Changing an antibody Fv against an ANTAR domain-containing protein

The antibody covers a mostly helical surface of an ANTAR domain-containing protein from Micromonosporaceae, where charged and polar side chains mix with hydrophobic ones. Every structure and binding outcome here comes from computation, and none from measurement.

Target sequence: MQTALRSRVLIEQAKGVLAERLKLDMAEAFTLLRGDARNHNRRLSDLAQAIVDGTEQIPPATVANPPR

Starting Fv: VH: QVQLPESGPRLVKPSETLSLTCSVSGESISISGTFWTWIRQHPGKGLEWIGNINYNRNTQYSPSLKTRLTISIDTSKNQFYLRLNSATAADTAVYYCARDTIADPRIPGSVDGLDVWGQGTTVTVSS VL: DIVMTQSPLSLPVTPGEPASISCRSSQSLVLSEGINFLDWYLQKPGQSPQLLIYLASNRASGVPDRFSGSGSGTYFTLKISRVEAEDVGVYYCMQGVDYPFTFGQGTKVEIK

In silico complex, binder last:
Amino acid sequence: MQTALRSRVLIEQAKGVLAERLKLDMAEAFTLLRGDARNHNRRLSDLAQAIVDGTEQIPPATVANPPR
Amino acid sequence: QVQLPESGPRLVKPSETLSLTCSVSGESISISGTFWTWIRQHPGKGLEWIGNINYNRNTQYSPSLKTRLTISIDTSKNQFYLRLNSATAADTAVYYCARDTIADPRIPGSVDGLDVWGQGTTVTVSS
Amino acid sequence: DIVMTQSPLSLPVTPGEPASISCRSSQSLVLSEGINFLDWYLQKPGQSPQLLIYLASNRASGVPDRFSGSGSGTYFTLKISRVEAEDVGVYYCMQGVDYPFTFGQGTKVEIK
């Protein structure tokens, strides 16, 4: 129960950070957060933690990534 | 315009490997926010999601096929692949590749879901 | 696996009349903020499927406004306000919440 509550709190905090930083509403912020977690095969709560801690940021709007 | 033609052998013998290629044209396969997806449709039946891969090689597989299934990507050829080992008659189907786009609310007109499909290729597993 | 159940499985229609298709999921398709990860696809005869509706209620590019999606949680509806001959085919719902992604069985819409 406490782990699930902590994960939910982190996700809510990350949504708030993204909404403020990127001028998005909360639904848009969640869509962006989930999309980035899927793209990097991350647990949603782990990505949320990294965003809240300031150790990661979601990159600018999508552009084609060139092959390495 | 984005196109996803599927190619590969149309007849596969039981116990052999079913191998298909999806060639992506009209955009780079190395697009962030996209999962390149395989879906199949058995004769007279509905759609079945098989698995996907993105350009970072993150993969997800249907649990019912996972032990026989490999999905891979070659970014230099702009292609992704399906390999299904130990084929049986139950693997006879039309196979589709599709683009699964993850919506980005910062991009006007961004959609979410399987927004581009190949034309499909029929694979028959028979002696 | 999340089971998707469509009703009806066969839907004969008269052109000009409305049509309604329902889709039920074995689990909630809402993750947060009331966002439902439910798509609708149409497979016309002899064609590949095409995206009609994403996130329960958004029309994909080029989809006529006679198509609308609604619902939340575990129950969803696709409505066609006035069926046209080009709307015949098999309609599928699909959940995009959890792997493996799963489709409903399909609803065959045909002119009677």

Numbering runs sequentially along each chain, without an antibody numbering scheme. The starting Fv is the first running best.

1. The change is D to V at heavy-chain position 104 in CDR-H3, where the aspartate only grazes target L32, A61 and T62. This variant is predicted to be a far weaker binder than the running best and is dropped. It cannot be placed reliably on the target, and the aspartate's faint contacts don't explain so large a loss.

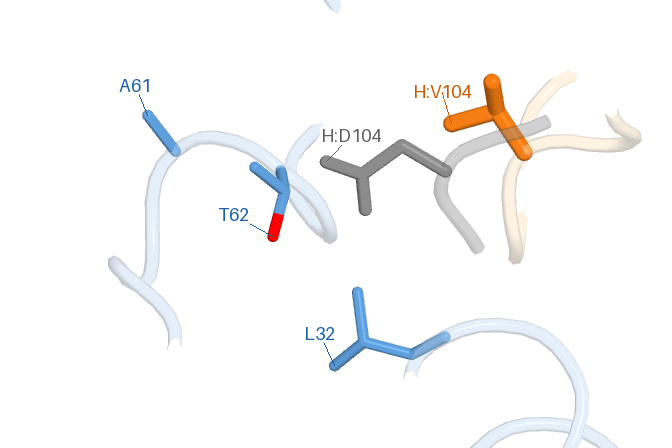
Heavy-chain D to V at position 104, with the old side chain gray, the new one orange and target L32, A61 and T62 blue. Only one of the repeated predictions is pictured each time, with dashes for its possible hydrogen bonds; the discussion ignores those that don't recur across predictions.

2. Next comes A to I at heavy-chain position 103, where the alanine just brushes target T31. Predicted affinity increases, and this becomes the running best. The isoleucine also only brushes T31, and heavy-chain I107 loses its contact with target T62, so the contacts leave the gain unexplained.

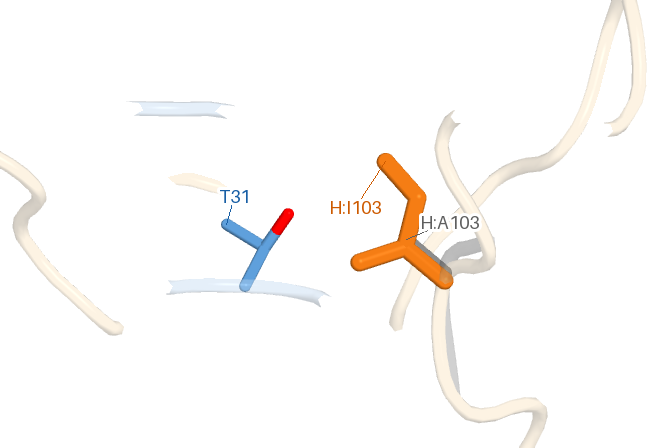
Heavy-chain A to I at position 103, with target T31.

3. This round tries P to L at heavy-chain position 105, where the proline rests against target E28 and L32. Computed affinity rises relative to the running best, and the change is kept. The leucine lies against target A27, E28 and T31, and its backbone hydrogen-bonds to T31. Replacing proline frees a backbone NH and loosens the loop, which may let it fit the helix better. The whole binder also shifts: heavy-chain T59 and Q60 reach target N41, while heavy-chain S32 loses its hydrogen bond to target N39.

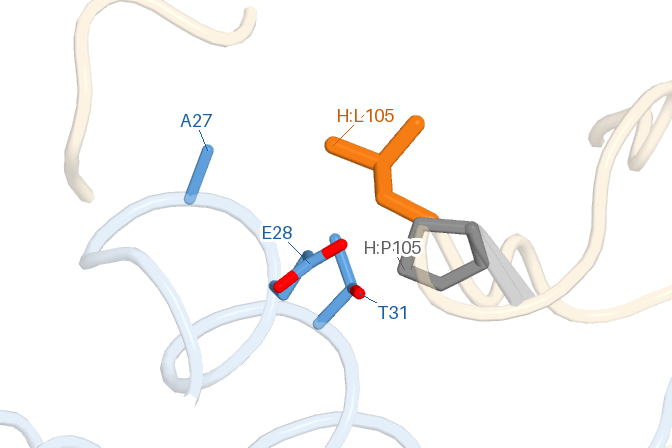
Heavy-chain P to L at position 105, with the old binder laid onto the new pose beside target A27, E28 and T31.

4. In CDR-H2, the change is Q to Y at heavy-chain position 60, which leans on target N41. The variant is predicted to roughly match the running best, so glutamine stays. The tyrosine finds no lasting partner, and heavy-chain T59 loses its backbone hydrogen bond to N41, suggesting that these contacts contribute little.

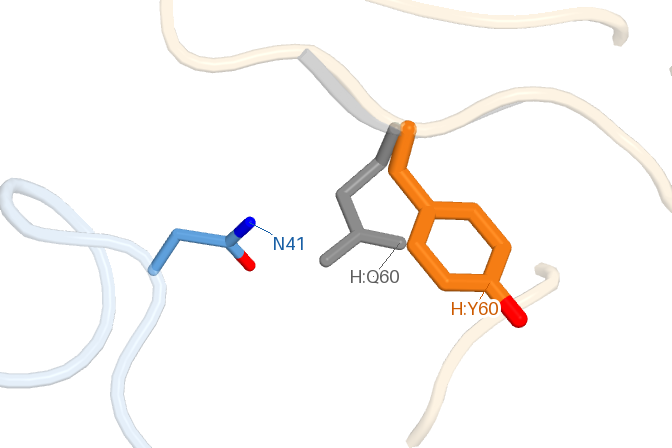
Heavy-chain Q to Y at position 60, with target N41.

5. In CDR-H1, F to H at heavy-chain position 35 replaces a ring lying against target R38 and N39. Modelled affinity seems about the same as that of the running best, which stands. Histidine still covers R38 and hydrogen-bonds to its backbone, but light-chain Y99 loses its own bond to that arginine, so gain and loss may cancel.

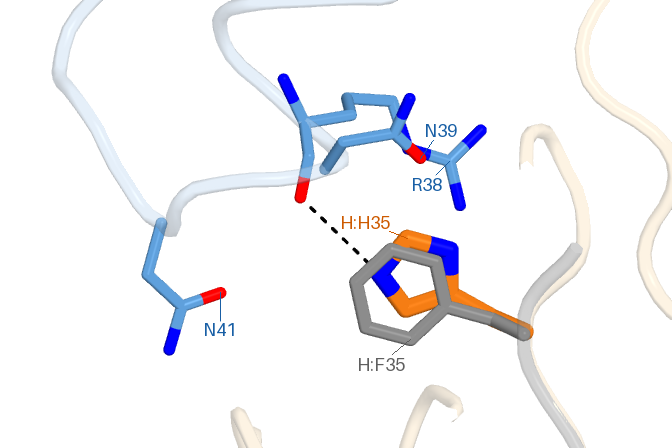
Heavy-chain F to H at position 35, with target R38, N39 and N41.

6. The change is G to N at heavy-chain position 33, whose backbone hydrogen-bonds to target N39. Against the running best, it likely ties on predicted binding and is not kept. Asparagine retains that bond, adds a side-chain bond to N39 and touches target N65. Lost contacts, from heavy-chain F35 to target N39 and from heavy-chain T59 and Q60 to target N41, may offset this.

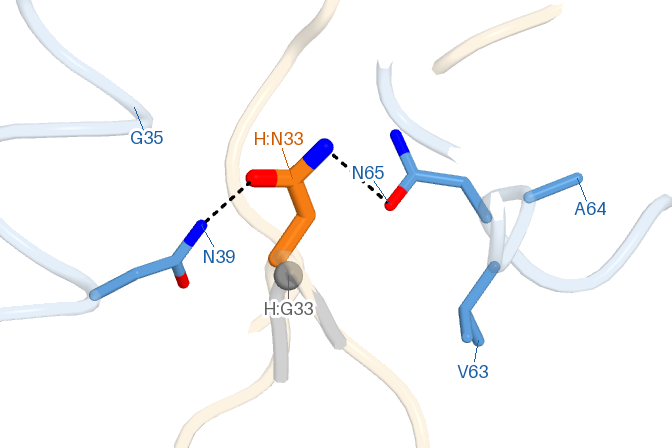
Heavy-chain G to N at position 33, with target G35, N39 and N65.

7. Next is S to L at heavy-chain position 32, which now only skims target N39, V63, A64 and N65. The variant is computed to be little different from the running best in binding, so serine remains. Leucine skims the same residues, apparently finding nowhere to bury its extra bulk.

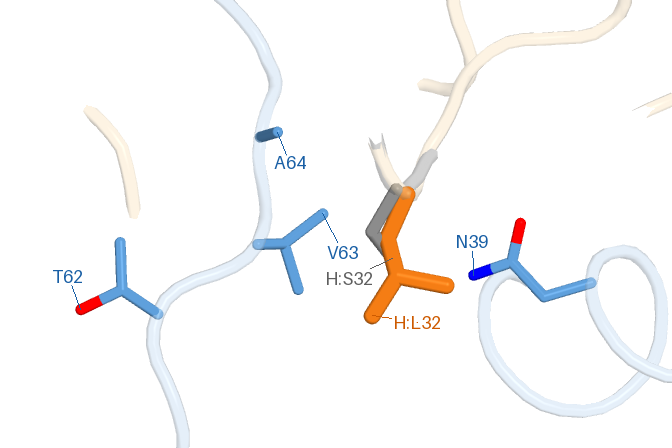
Heavy-chain S to L at position 32, with target N39, V63 and A64.

8. This round combines heavy-chain changes: I to K at position 31, G to N at 33, I to A at 103 and D to K at 104. Beforehand, I31 has no stable contact, the G33 backbone bonds to target N39, I103 now rests on target T31, and D104 grazes target T31 and A64. Affinity is expected to fall sharply, and the set is discarded. No reliable pose emerges. Undoing round 2 or reversing the charge at 104 could contribute, but neither is isolated here.

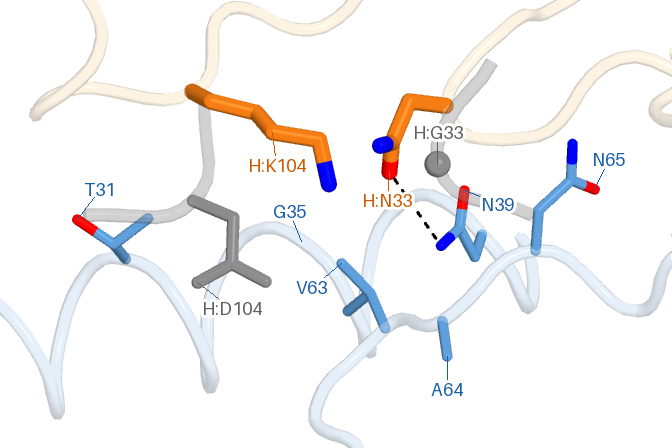
Heavy-chain G to N at position 33 and D to K at 104, with target T31, N39 and A64.

9. In CDR-L1, the change is L to M at light-chain position 31, which sits against target F30. Predicted affinity is about level with the running best, and leucine stays. Methionine contacts target F30 and R34, while light-chain E33 slips off F30. Either hydrophobic side chain seems adequate beside this ring.

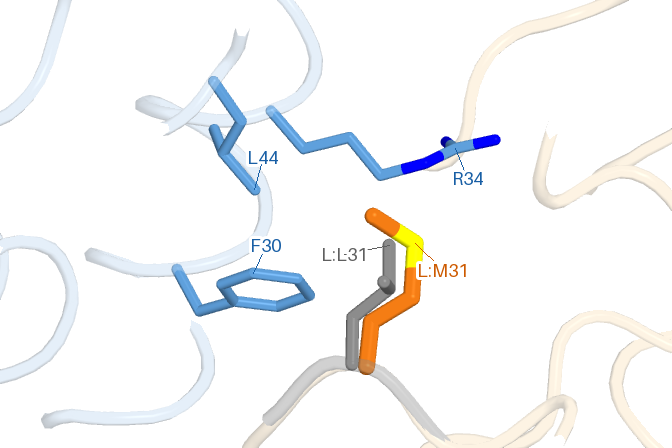
Light-chain L to M at position 31, with target F30, R34 and L44.

10. The heavy-chain changes here are S to D at position 32, G to Y at 33, F to Y at 35 and D to I at 104. Beforehand, S32 and D104 make only glancing contacts, the G33 backbone bonds to target N39, and F35 covers target R38 and N39. This binder is predicted to outbind the running best and replaces it. Heavy-chain D32 hydrogen-bonds to target N39. Heavy-chain Y33 keeps the backbone bond, spreads over target G35, D36, N39, T62 and P67, and hydrogen-bonds to D36. Heavy-chain Y35 bonds to the backbone of target R38, while heavy-chain I104 rests on target L32 and bonds through its backbone to target T31 and L32. Heavy-chain E27, I31 and T34 engage target R68, though CDR-H2 loses contacts with target N39 and N41. The broader CDR-H1 footprint plausibly helps, but no single change can take the credit. Given round 1, what position 104 tolerates may depend on its neighbours.

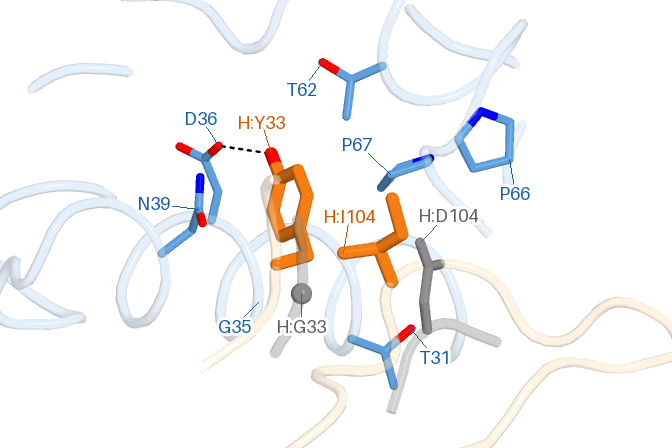
Heavy-chain G to Y at position 33 and D to I at 104, with target T31, D36, N39 and P67.

11. This round makes heavy-chain changes I to L at position 31, D to K at 100, I to L at 103 and I to E at 107. The old residues respectively contact target P67 and R68, form a salt bridge with R38, rest on T31 and brush P66. Modelled affinity appears far lower than that of the running best, so none is kept. There is no trustworthy pose, but a lysine facing the positive target R38 is a reasonable suspect.

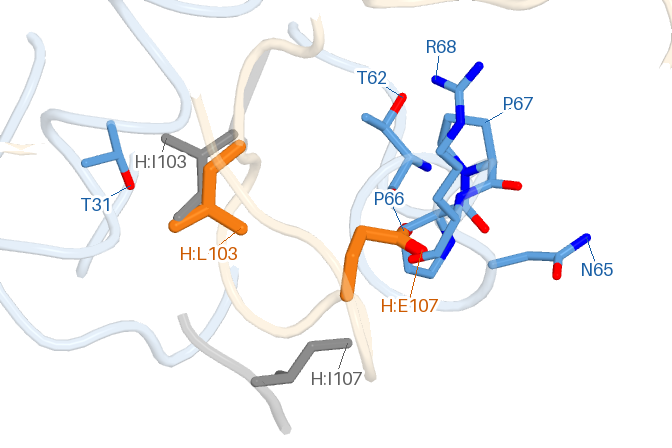
Heavy-chain I to L at position 103 and I to E at 107, laid onto the earlier design's pose beside target T31, P66 and P67.

12. The change is D to L at heavy-chain position 100, the salt-bridge partner of target R38. Against the running best, it loses heavily on predicted binding, and aspartate stays. Leucine makes no stable target contact, and heavy-chain I31 leaves target P67 and R68. New contacts, including those from light-chain V97 and Y99 to target R38, don't compensate. The likely reason is that this enclosed arginine needs a countercharge.

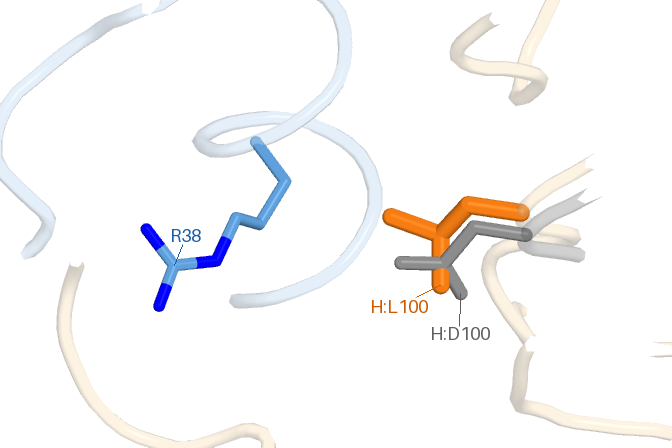
Heavy-chain D to L at position 100, with target R38.

13. Heavy-chain N to D at position 58, D to N at 100 and I to T at 103 accompany light-chain Y to H at 99. The old heavy-chain residues contact target N41, R38 and T31 respectively, and the tyrosine hydrogen-bonds to R38. The variant is predicted to be a much weaker binder than the running best and is set aside. Its placement is uncertain. Asparagine keeps aspartate's shape without its charge, so the lost salt bridge may be responsible, though the other changes could matter too.

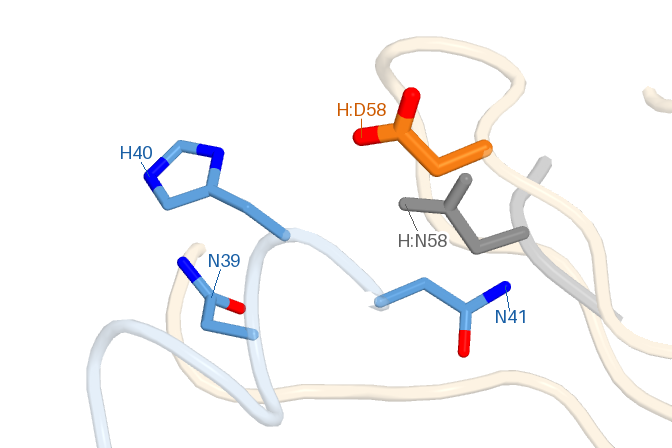
Heavy-chain N to D at position 58, with target N39, H40 and N41.

14. Heavy-chain I to L at position 31, T to N at 34 and D to S at 100 come with light-chain E to N at 33. The isoleucine contacts target P67 and R68, the threonine hydrogen-bonds to R68, and the aspartate and glutamate form salt bridges with target R38 and K15 respectively. Affinity is expected to decrease steeply, so the running best stands. No dependable pose results. Removing both salt bridges is a plausible cause, though the individual effects can't be separated.

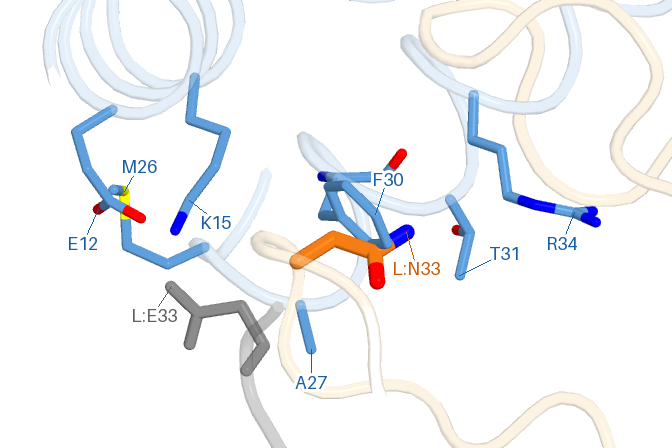
Light-chain E to N at position 33, laid onto the earlier design's pose beside target E12, K15, M26 and A27.

15. The change is I to L at heavy-chain position 102, which lies against target G35 and R38. Computed affinity roughly matches the running best, and isoleucine stays. Leucine keeps the R38 contact but loses G35, while the backbone of light-chain V97 gains a hydrogen bond to target R34. The exact branching seems to matter little here.

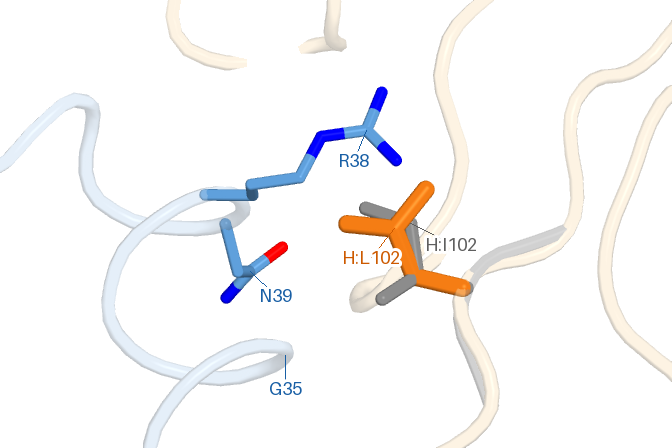
Heavy-chain I to L at position 102, with target G35, R38 and N39.

The overall best is the round 10 design, predicted to bind far better than the start. It carries heavy-chain D32, Y33, Y35, I103, I104 and L105.

Its sequence: VH: QVQLPESGPRLVKPSETLSLTCSVSGESISIDYTYWTWIRQHPGKGLEWIGNINYNRNTQYSPSLKTRLTISIDTSKNQFYLRLNSATAADTAVYYCARDTIIILRIPGSVDGLDVWGQGTTVTVSS VL: DIVMTQSPLSLPVTPGEPASISCRSSQSLVLSEGINFLDWYLQKPGQSPQLLIYLASNRASGVPDRFSGSGSGTYFTLKISRVEAEDVGVYYCMQGVDYPFTFGQGTKVEIK

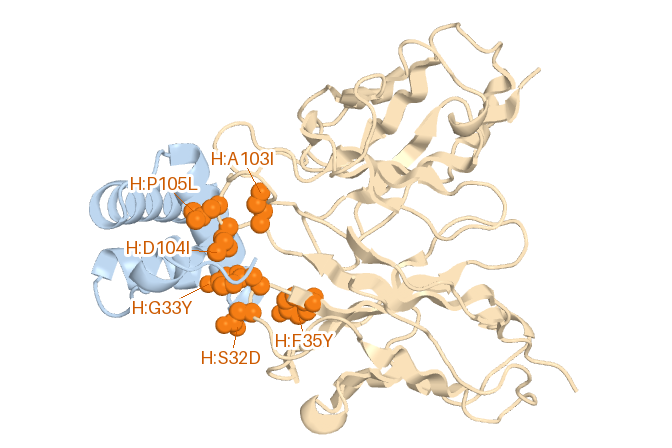
The whole final complex, with the target pale blue, the binder pale orange and side chains that differ from the start as orange spheres.

Above all, the predictions favor a binder that surrounds target R38 and answers its charge. Heavy-chain D100 supplies the salt bridge, with an aromatic ring at heavy-chain 35, an aliphatic side chain at heavy-chain 102, and light-chain Y99 and F101 around it.

Near target T31 and L32, they favor heavy-chain I103 and L105, each helpful as a single change, although L105 ends up against target V63. Heavy-chain D32, Y33, Y35 and I104 are supported only as a set, which pairs hydrogen bonding with packing along the target helix. Light-chain 31 suits leucine or methionine beside target F30, and light-chain E33 offers an acid to target K15.

The main thing to avoid is removing the acid at heavy-chain 100, since every variant lacking it is predicted to bind far worse. Heavy-chain 104 also calls for caution, as valine alone and lysine in combination both fare badly in the models. Extra bulk that finds no partner, such as leucine at heavy-chain 32 or tyrosine at heavy-chain 60, brings no predicted gain.